A binder for this site had to cover exposed aromatic rings and methionines while also accommodating the arginines, lysines and glutamate among them. Nonpolar side chains gain from being shielded from water, whereas charged ones pay for burial unless they find a partner. The target was a reverse transcriptase zinc-binding domain-containing protein from Solanaceae, possibly just one domain of it, and the binder was a helical miniprotein of 76 residues. All structures and binding outcomes here came from prediction, and none was measured.

Target sequence: MIRQIYYLMLGQLPRVEWKLFMFGDEARAKAKFTMWLCFQDRMMTSDRLTRWGMQVDTLCVLCQSYDESRNHMFVECEFAKSIWKRILQWMQRQPYCANSWDQHWKWGVEHAKGKSRSATVFKMVYAETMHMIWNERNLRIFEKRSREVEELARNVACVCNVRASAQTRTLMQQLKL

Starting binder sequence: MSREEIIKIAEELERVVDKKLEKGEIKNPEDVVDTSNSFLVGKPDLTLKQIYEVQYSDDLEEIFLKMLKRVDKKLQ

The two are predicted to dock like this:
Amino acid sequence: MIRQIYYLMLGQLPRVEWKLFMFGDEARAKAKFTMWLCFQDRMMTSDRLTRWGMQVDTLCVLCQSYDESRNHMFVECEFAKSIWKRILQWMQRQPYCANSWDQHWKWGVEHAKGKSRSATVFKMVYAETMHMIWNERNLRIFEKRSREVEELARNVACVCNVRASAQTRTLMQQLKL
Amino acid sequence: MSREEIIKIAEELERVVDKKLEKGEIKNPEDVVDTSNSFLVGKPDLTLKQIYEVQYSDDLEEIFLKMLKRVDKKLQ
């Protein structure tokens, strides 16, 4: 006899389309972990820390214009938008600018679908970009240092080039930053 | 933090998650993350910087991946 809770979960489990990002590419475990926390809305962003009763500065350190949240930091923030613009330019892909977190992750899933080398490279770059945004945010808070968009894009490209498998290496070598 | 201190905290978290999984309190993978966040924020001797050092350490990431595989397998 299957538990009633298990039946509810099986019958009501949404297909989490973004789960495909967790497998099948060469992104670092750290990057996949950051991305997974972000998809789950479980990043320790200042809005969440405030809800837990911590006294933290709520202003986004990347743009210094709006309060930090997942939706702001990864989608609406002008600094994050600049990073994505530069990354997409490097990947020779059409510019894209989401207006919400839902649009952003659905765009990501659309380009990560399938088993092509292009989709595999996109998954790796997506995860490493999300991780780099989070790392830059932490660097600014804890080290009082900042990096520019071009340096961050180069760091993502460097990590991805080092990690490319034999299957994806030829495509990675065609992308120049 | 030292790597030894991080490993101790990560192993304690793994035991907390395992107990909740055995009790049926983990119903999906995000419950593991909720447990981790509550555990780390609730430690009175850790600063925010130290919480992040633990959460994003290689040692915790490895333990998380193992725990998520166990949770995913059990919930199937």
């Amino acid at each position: 006899m299957i538990r009633q809770i298990y039946y509810l979960m099986l019958g009501q489990l949404p297909r989490v389309e973004w789960k495909l990002f967790m497998f099948g590419d060469e992104a670092r475990a750290k990057a996949k972990f950051t991305m997974w926390l972000c998809f789950q809305d479980r990043m320790m962003t200042s809005d969440r820390l405030t809800r837990w009763g911590m006294q933290v500065d709520t202003l986004c350190v990347l743009c210094q214009s709006y309060d930090e949240s997942r939706n702001h930091m990864f989608v609406e923030c002008e600094f994050a938008k600049s990073i994505w613009k530069r990354i997409l330019q490097w990947m020779q892909r059409q510019p894209y600018c989401a207006n919400s977190w839902d649009q952003h992750w659905k765009w990501g899933v659309e380009h990560a679908k399938g088993k092509s080398r292009s989709a595999t490279v996109f998954k790796m770059v997506y995860a490493e970009t999300m991780h780099m945004i989070w790392n830059e945010r932490n660097l600014r808070i804890f080290e009082k240092r900042s990096r520019e968009v071009e340096e961050l894009a180069r760091n993502v490209a460097c990590v991805c080039n080092v990690r490319a498998s034999a299957q994806t290496r030829t495509l990675m070598q065609q992308l120049k930053l | 933090m030292s790597r030894e201190e991080i490993i101790k905290i990560a192993e304690e978290l793994e035991r907390v998650v395992d107990k909740k999984l055995e009790k049926g309190e983990i119903k999906n993978p995000e419950d593991v993350v909720d447990t981790s966040n509550s555990f780390l924020v609730g430690k009175p001797d850790l600063t925010l910087k130290q919480i992040y050092e633990v959460q994003y350490s290689d040692d915790l990431e490895e333990i998380f991946l193992k725990m998520l595989k166990r949770v995913d397998k059990k919930l199937q």

The starting binder met the target with its second, third and fourth helices. Helix 2 ran past target W36, Q40, R42 and W52. Helix 3 lay against target M44 and the helical stretch from W134 to E143, and helix 4 reached target K30, F33 and W36. Each mutant was made from, and compared with, the best design up to that point, called the parent.

K27F/D72W was far less likely to bind than the parent, by the model. Neither binder K27, in a loop, nor D72, in helix 4, had kept up a contact with the target, and the mutant could not be placed reliably, so the contacts did not explain the result. Exchanging charges for large aromatic rings may have disturbed the binder's own surface or fold. The starting design remained the parent.

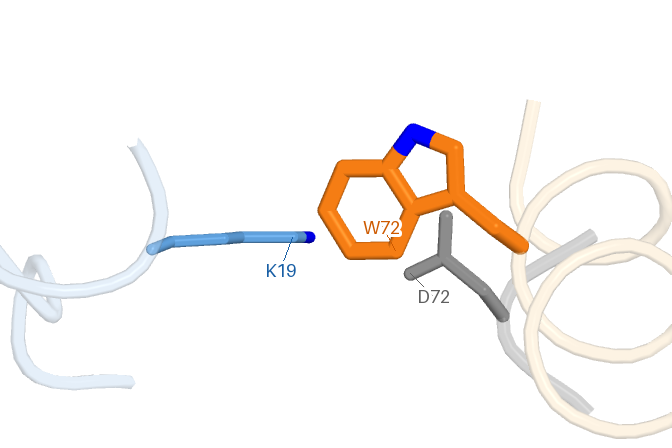
D72W is shown near target K19 with the mutant laid onto the parent's pose, the old side chain in gray, the new one in orange and the target in blue. The close-ups each come from a single predicted structure, whose polar contacts are dashed; some don't hold up in repeat predictions, and the text doesn't count them.

With V41S/I51L, the predicted chance of binding fell. Binder V41, in helix 2, had rested against target W52 and M54, and the smaller, polar serine kept only W52. In helix 3, leucine at position 51 touched target M54 where isoleucine had touched M44. Binder N37 also lost target M44, and binder L48 lost target L49. The pair probably loosened the cover over this nonpolar patch, though their shares could not be separated.

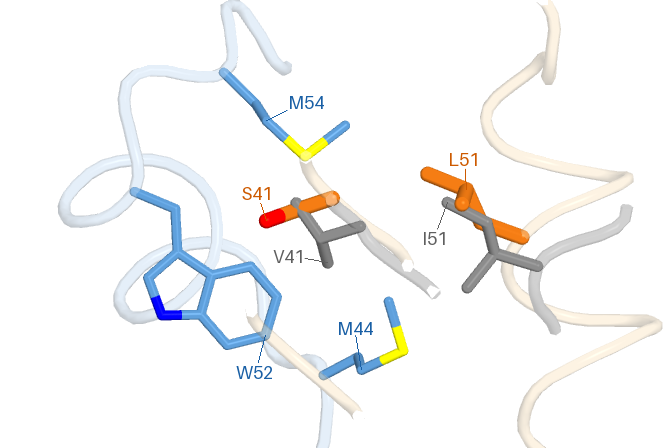
V41S/I51L is shown with target M44, W52 and M54.

Y52K/Q55M made binding much less likely in the model. Binder Y52, in helix 3, had nestled among target M44, W134, R137, N138 and F142, with hydrogen bonds to R137 and the backbone of M44. Binder Q55, a turn along, had also touched M44. The mutant had no dependable bound arrangement. Lysine lacks tyrosine's flat ring and would bring a positive charge near target R137, a plausible cause, although Q55M may have contributed.

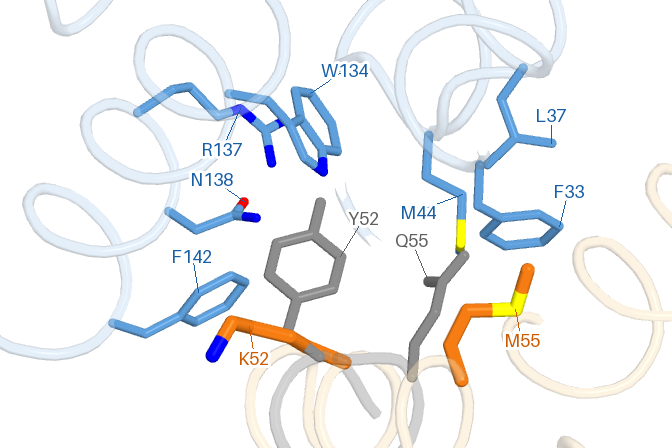
Y52K/Q55M is shown among target F33, L37, M44, W134, R137, N138 and F142.

The model judged N37I/Y56L less likely to bind. Isoleucine at binder position 37, in helix 2, retained the asparagine's contacts with target M44 and W52. In helix 3, Y56 had lain against target F33, L37 and W134, whereas leucine only grazed W134 and N138. The binder shifted, its E30 losing a hydrogen bond to target Q40 and its Y52 losing touch with target N138. Either substitution could have caused that movement.

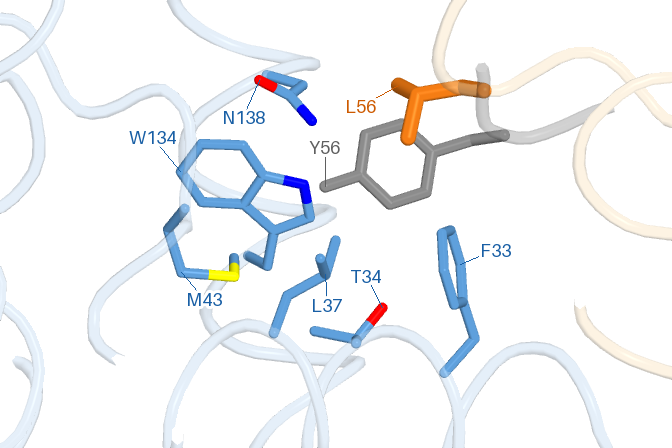
Y56L is shown with target F33, T34, L37, M43, W134 and N138.

P29M/Y56D was predicted to be about as likely to bind as the parent, and was not carried forward. Aspartate gave up the aromatic packing of binder Y56 and scarcely reached target K30. In helix 2, however, methionine met target Q12 and W36, where P29 had made no lasting contact. Binder L68 gained target L8, while binder Y52 lost target N138. A gain at one position may have offset a loss at the other, so an unchanged outcome need not mean that both substitutions were neutral.

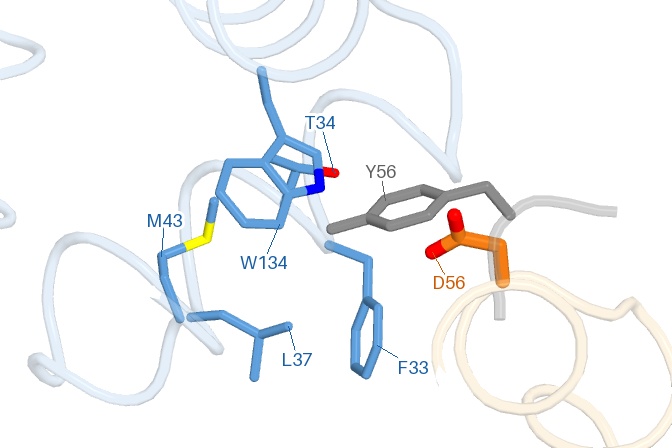
Y56D is shown with target F33, T34, L37, M43 and W134.

For V41R/Y56D, the computed likelihood of binding dropped. Binder D56 again only brushed target K30, and arginine at position 41 kept target W52 but lost M54, as serine had. A long, charged side chain seemed a poor match for that nonpolar spot. The different outcomes of the two Y56D mutants suggested that P29M was a more helpful companion than V41R, without revealing the effect of aspartate alone.

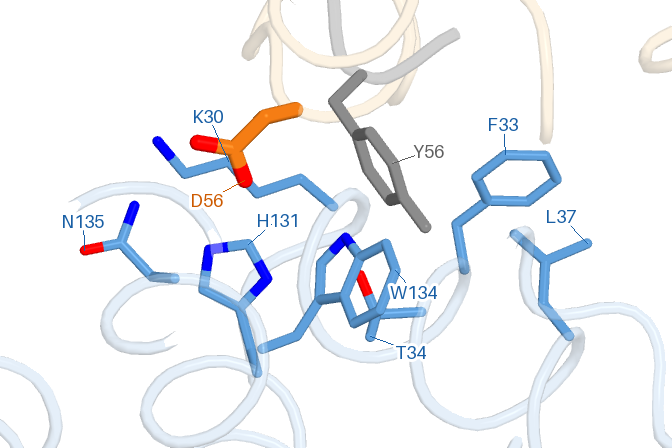
Y56D is shown with target neighbors including K30, F33, L37 and W134.

T35I/Y52W came out of the model less likely to bind than the parent. Binder position 35, in helix 2, had no consistent target contact with either side chain. Tryptophan at position 52 still touched target N138 and F142, but lost the tyrosine's hydrogen bonds and its packing with M44, W134 and R137. Binder E30 left target Q40, and binder Q55 left target M44. Binder V41 gained M44 and binder Y56 formed a hydrogen bond to target T34, evidently without making up the difference. The likeliest reading was that this pocket suited tyrosine's size and hydroxyl group better than a larger ring.

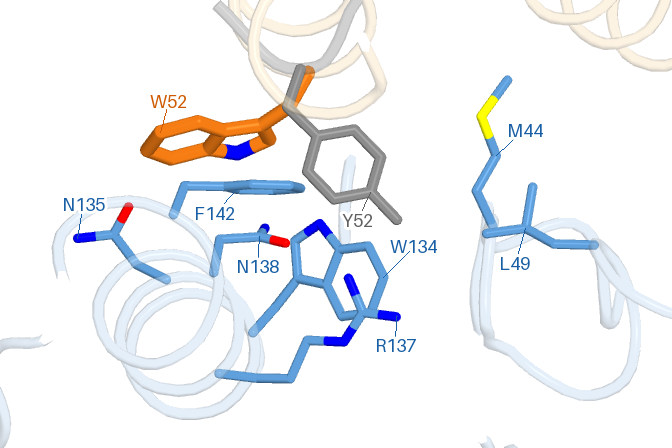
Y52W is shown with target neighbors including M44, W134, R137, N138 and F142.

Binding was far less likely for L48M/K49V, according to the model. In helix 3, binder L48 had fitted against target L49, M54 and F142, while binder K49 had lain along F142 and formed a salt bridge with target E143. No trustworthy pose emerged for the mutant. Valine cannot supply that charge pair and favors helices less than lysine does, and a flexible methionine may have filled the leucine's place less well.

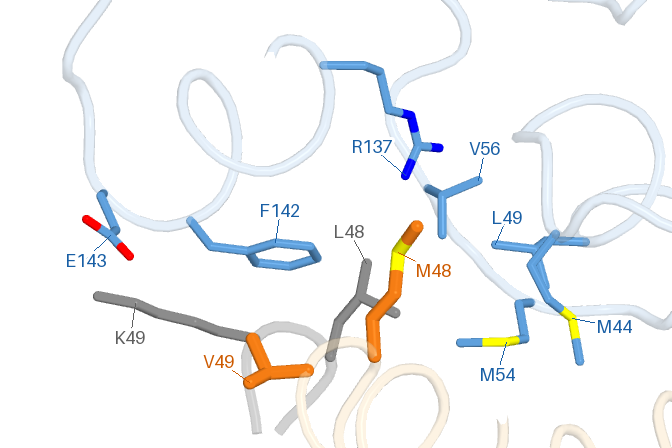
L48M/K49V is shown with target neighbors including L49, M54, F142 and E143.

K49M/Y56M sharply lowered the predicted likelihood of binding. The mutant's position on the target was too uncertain to read new contacts from it. Methionine can mimic the hydrocarbon stem of binder K49 but not its charge, and it lacks the broad ring that binder Y56 had presented to target F33, L37 and W134. Weakening helix 3 at both places was a reasonable, though unproven, explanation.

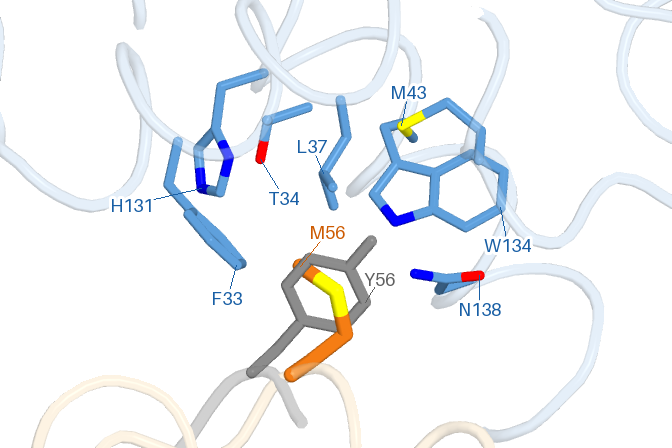
Y56M is shown with target neighbors including F33, L37, M43 and W134.

L68V left the modelled chance of binding essentially unchanged. Binder L68, in helix 4, had touched target W36, and the shorter valine touched target L8 and M9 instead. One set of nonpolar contacts apparently served about as well as the other. The starting design was still the parent.

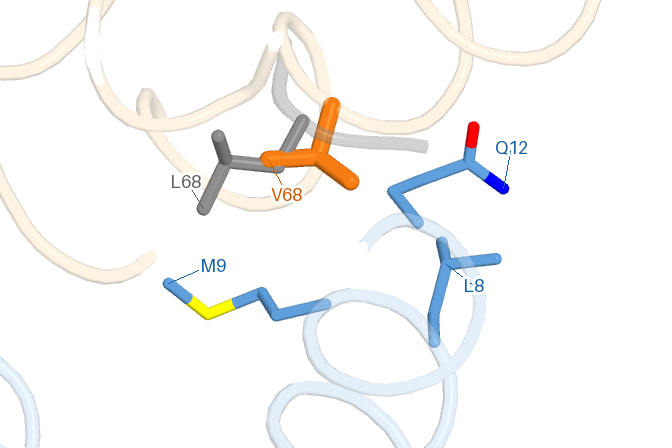
L68V is shown with target L8, M9 and Q12, with the parent laid onto the mutant's pose.

E30L was more likely to bind, by the model, and became the parent. Binder E30, in helix 2, had lain against target Q40 and R42 and hydrogen-bonded to Q40. Leucine gave up that bond, kept both neighbors and added target W36, while binder V33 lost target L37. An exposed hydrogen bond competes with water and often contributes little, so covering part of a tryptophan may have been worth more in this setting.

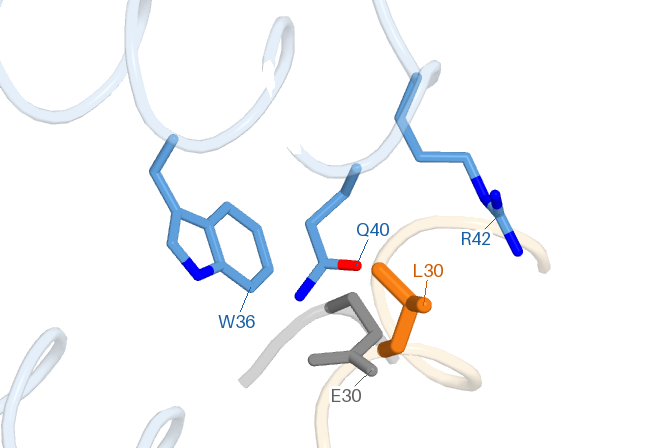
E30L is shown with target W36, Q40 and R42.

Adding V33A/E61A raised the predicted likelihood of binding, and both substitutions joined L30 in the new parent. Alanine at binder position 33 kept the valine's contacts with target W36 and R42. In the E30L parent, binder E61 of helix 4 had touched target I2 and formed a salt bridge with target K30, whereas alanine sat against target A29, K30 and F33.

The binder also shifted. Its N37 gained a hydrogen bond to the backbone of target R42, its V41 reached target M44, and its Q55 reached target F33. In exchange, binder P29 left target M9 and Q12, and binder L30 left target W36. Small, helix-favoring alanines may have let the helices settle more snugly, but neither could be credited alone.

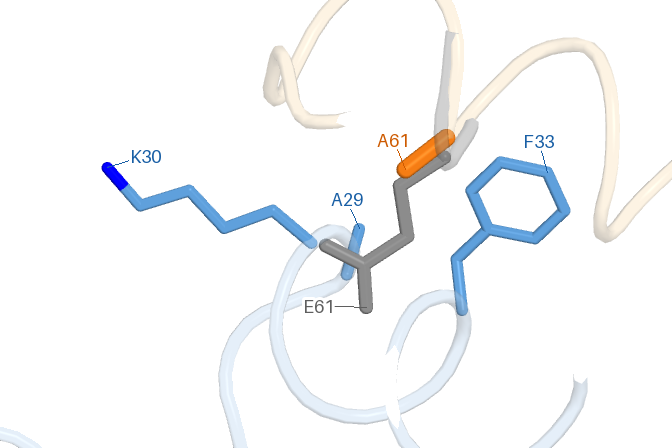
E61A is shown with target A29, K30 and F33, with the earlier binder laid onto the mutant's pose.

K49W was less likely to bind than this parent in the prediction. Tryptophan preserved the contact of binder K49 with target F142 but could not form its salt bridge with target E143, and no other contact changed. This single substitution gave the clearest sign that the charge mattered, consistent with the earlier pairs that put valine or methionine here.

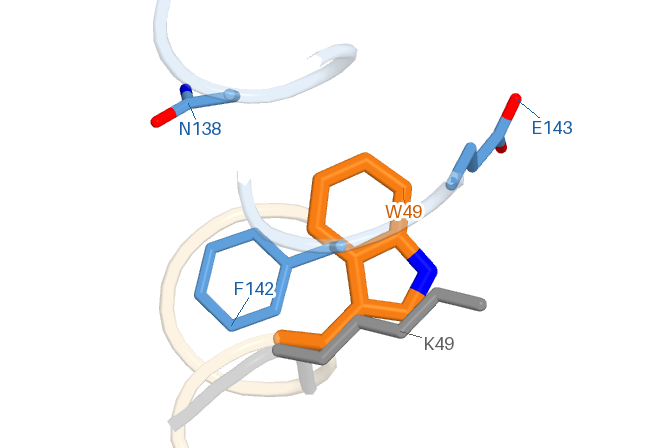
K49W is shown with target N138, F142 and E143.

The model gave V41F/Q55W a lower chance of binding. Phenylalanine at binder position 41 kept target M44 and W52 and added L49 and M54, while tryptophan at position 55 retained target F33, L37 and M44. Binder D58 gained a salt bridge with target K30, and binder L65 reached target M22. However, binder D34 no longer packed against target R42, and binder N37 lost both its hydrogen bond to the R42 backbone and its contact with M44. The bulky rings may have wedged helix 2 away from that target loop, at a cost the new contacts did not repay.

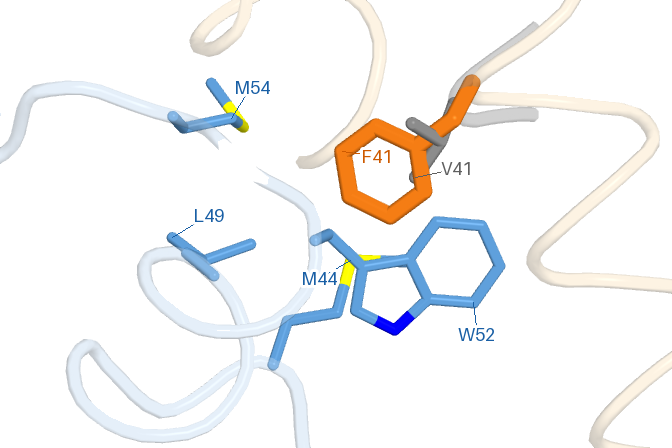
V41F is shown with target M44, L49, W52 and M54.

With Q55V, binding became less likely by the model, and the parent stayed as it was. Binder Q55 had stretched across target F33, L37 and M44, all of which valine only skimmed, and binder V41 lost M44 too. Although more hydrophobic than glutamine, valine is shorter and branches near the backbone, so it probably lacked the reach this position needed.

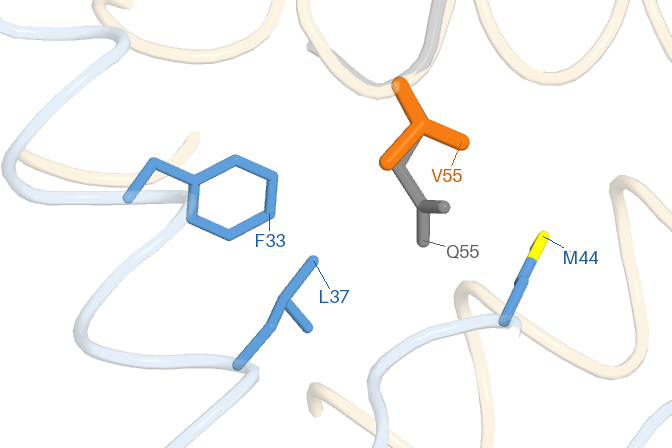
Q55V is shown with target F33, L37 and M44.

P29M/L30E was far more likely to bind, by the model, and was carried forward. Binder P29 had touched target W18, and methionine kept that contact while extending to target W36. The restored glutamate at binder position 30 lay against target R42, as leucine had in this parent. Binder A33 gained target Q40, and binder Q55 lost target M44.

A flexible methionine plausibly suited the space between the tryptophans. Leucine had already lost its contact with target W36 when the binder shifted, which might explain why it was now dispensable, and glutamate offered a charge complementary to target R42, although no salt bridge appeared. The gain belonged to the pair, since neither substitution was tested alone on this parent.

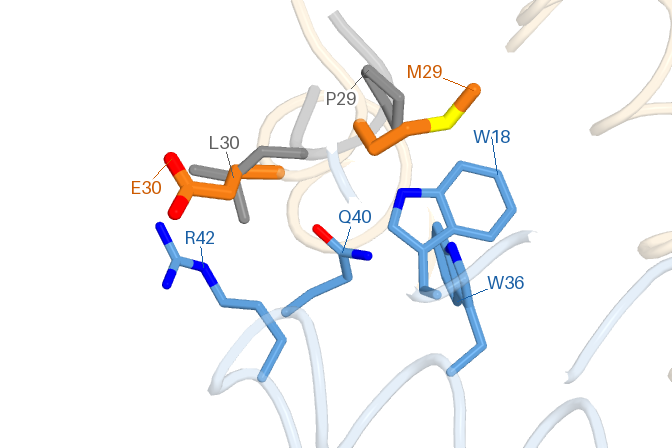
P29M/L30E is shown with target W18, W36, Q40 and R42.

That mutant was the best of the series. It differed from the start by P29M/V33A/E61A, had a confidently modelled interface, and was predicted to be far more likely to bind than the starting design.

Final binder sequence: MSREEIIKIAEELERVVDKKLEKGEIKNMEDVADTSNSFLVGKPDLTLKQIYEVQYSDDLAEIFLKMLKRVDKKLQ

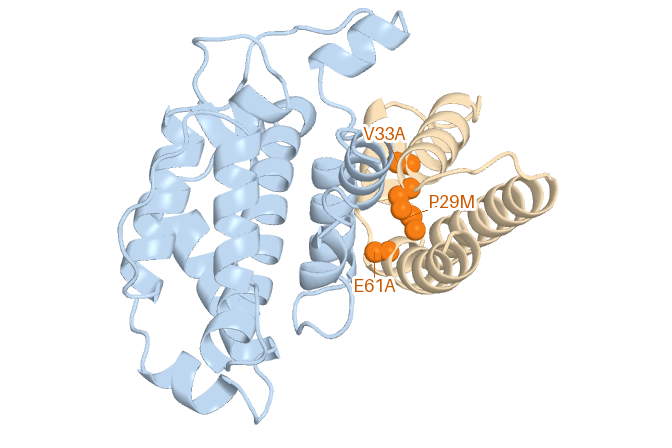
The whole final complex is shown with the target in pale blue, the binder in pale orange and the side chains that differ from the start as orange spheres.

Taken together, the predictions favored keeping the binder's helix 3 as the anchor. That meant tyrosine at position 52, packed near target W134 and F142 and hydrogen-bonded to R137 and the M44 backbone, along with leucine at 48 for the nonpolar patch and lysine at 49 opposite target E143. Binder position 55 did best with glutamine's reach, and 56 with tyrosine, although positions 48, 52 and 56 were only ever changed alongside another.

On helices 2 and 4, the predictions favored methionine at binder position 29 against target W18 and W36, together with glutamate at 30, and alanines at both 33 and 61. The best design also kept binder D34 and N37 as polar partners for target R42, and a compact valine at 41 beside target M44 and W52. The changes to avoid, by the model, were removing the charge at binder position 49, shortening 55, and the pairs that replaced Y52, put polar or bulky side chains at 41, or placed large aromatic rings at 27 and 72.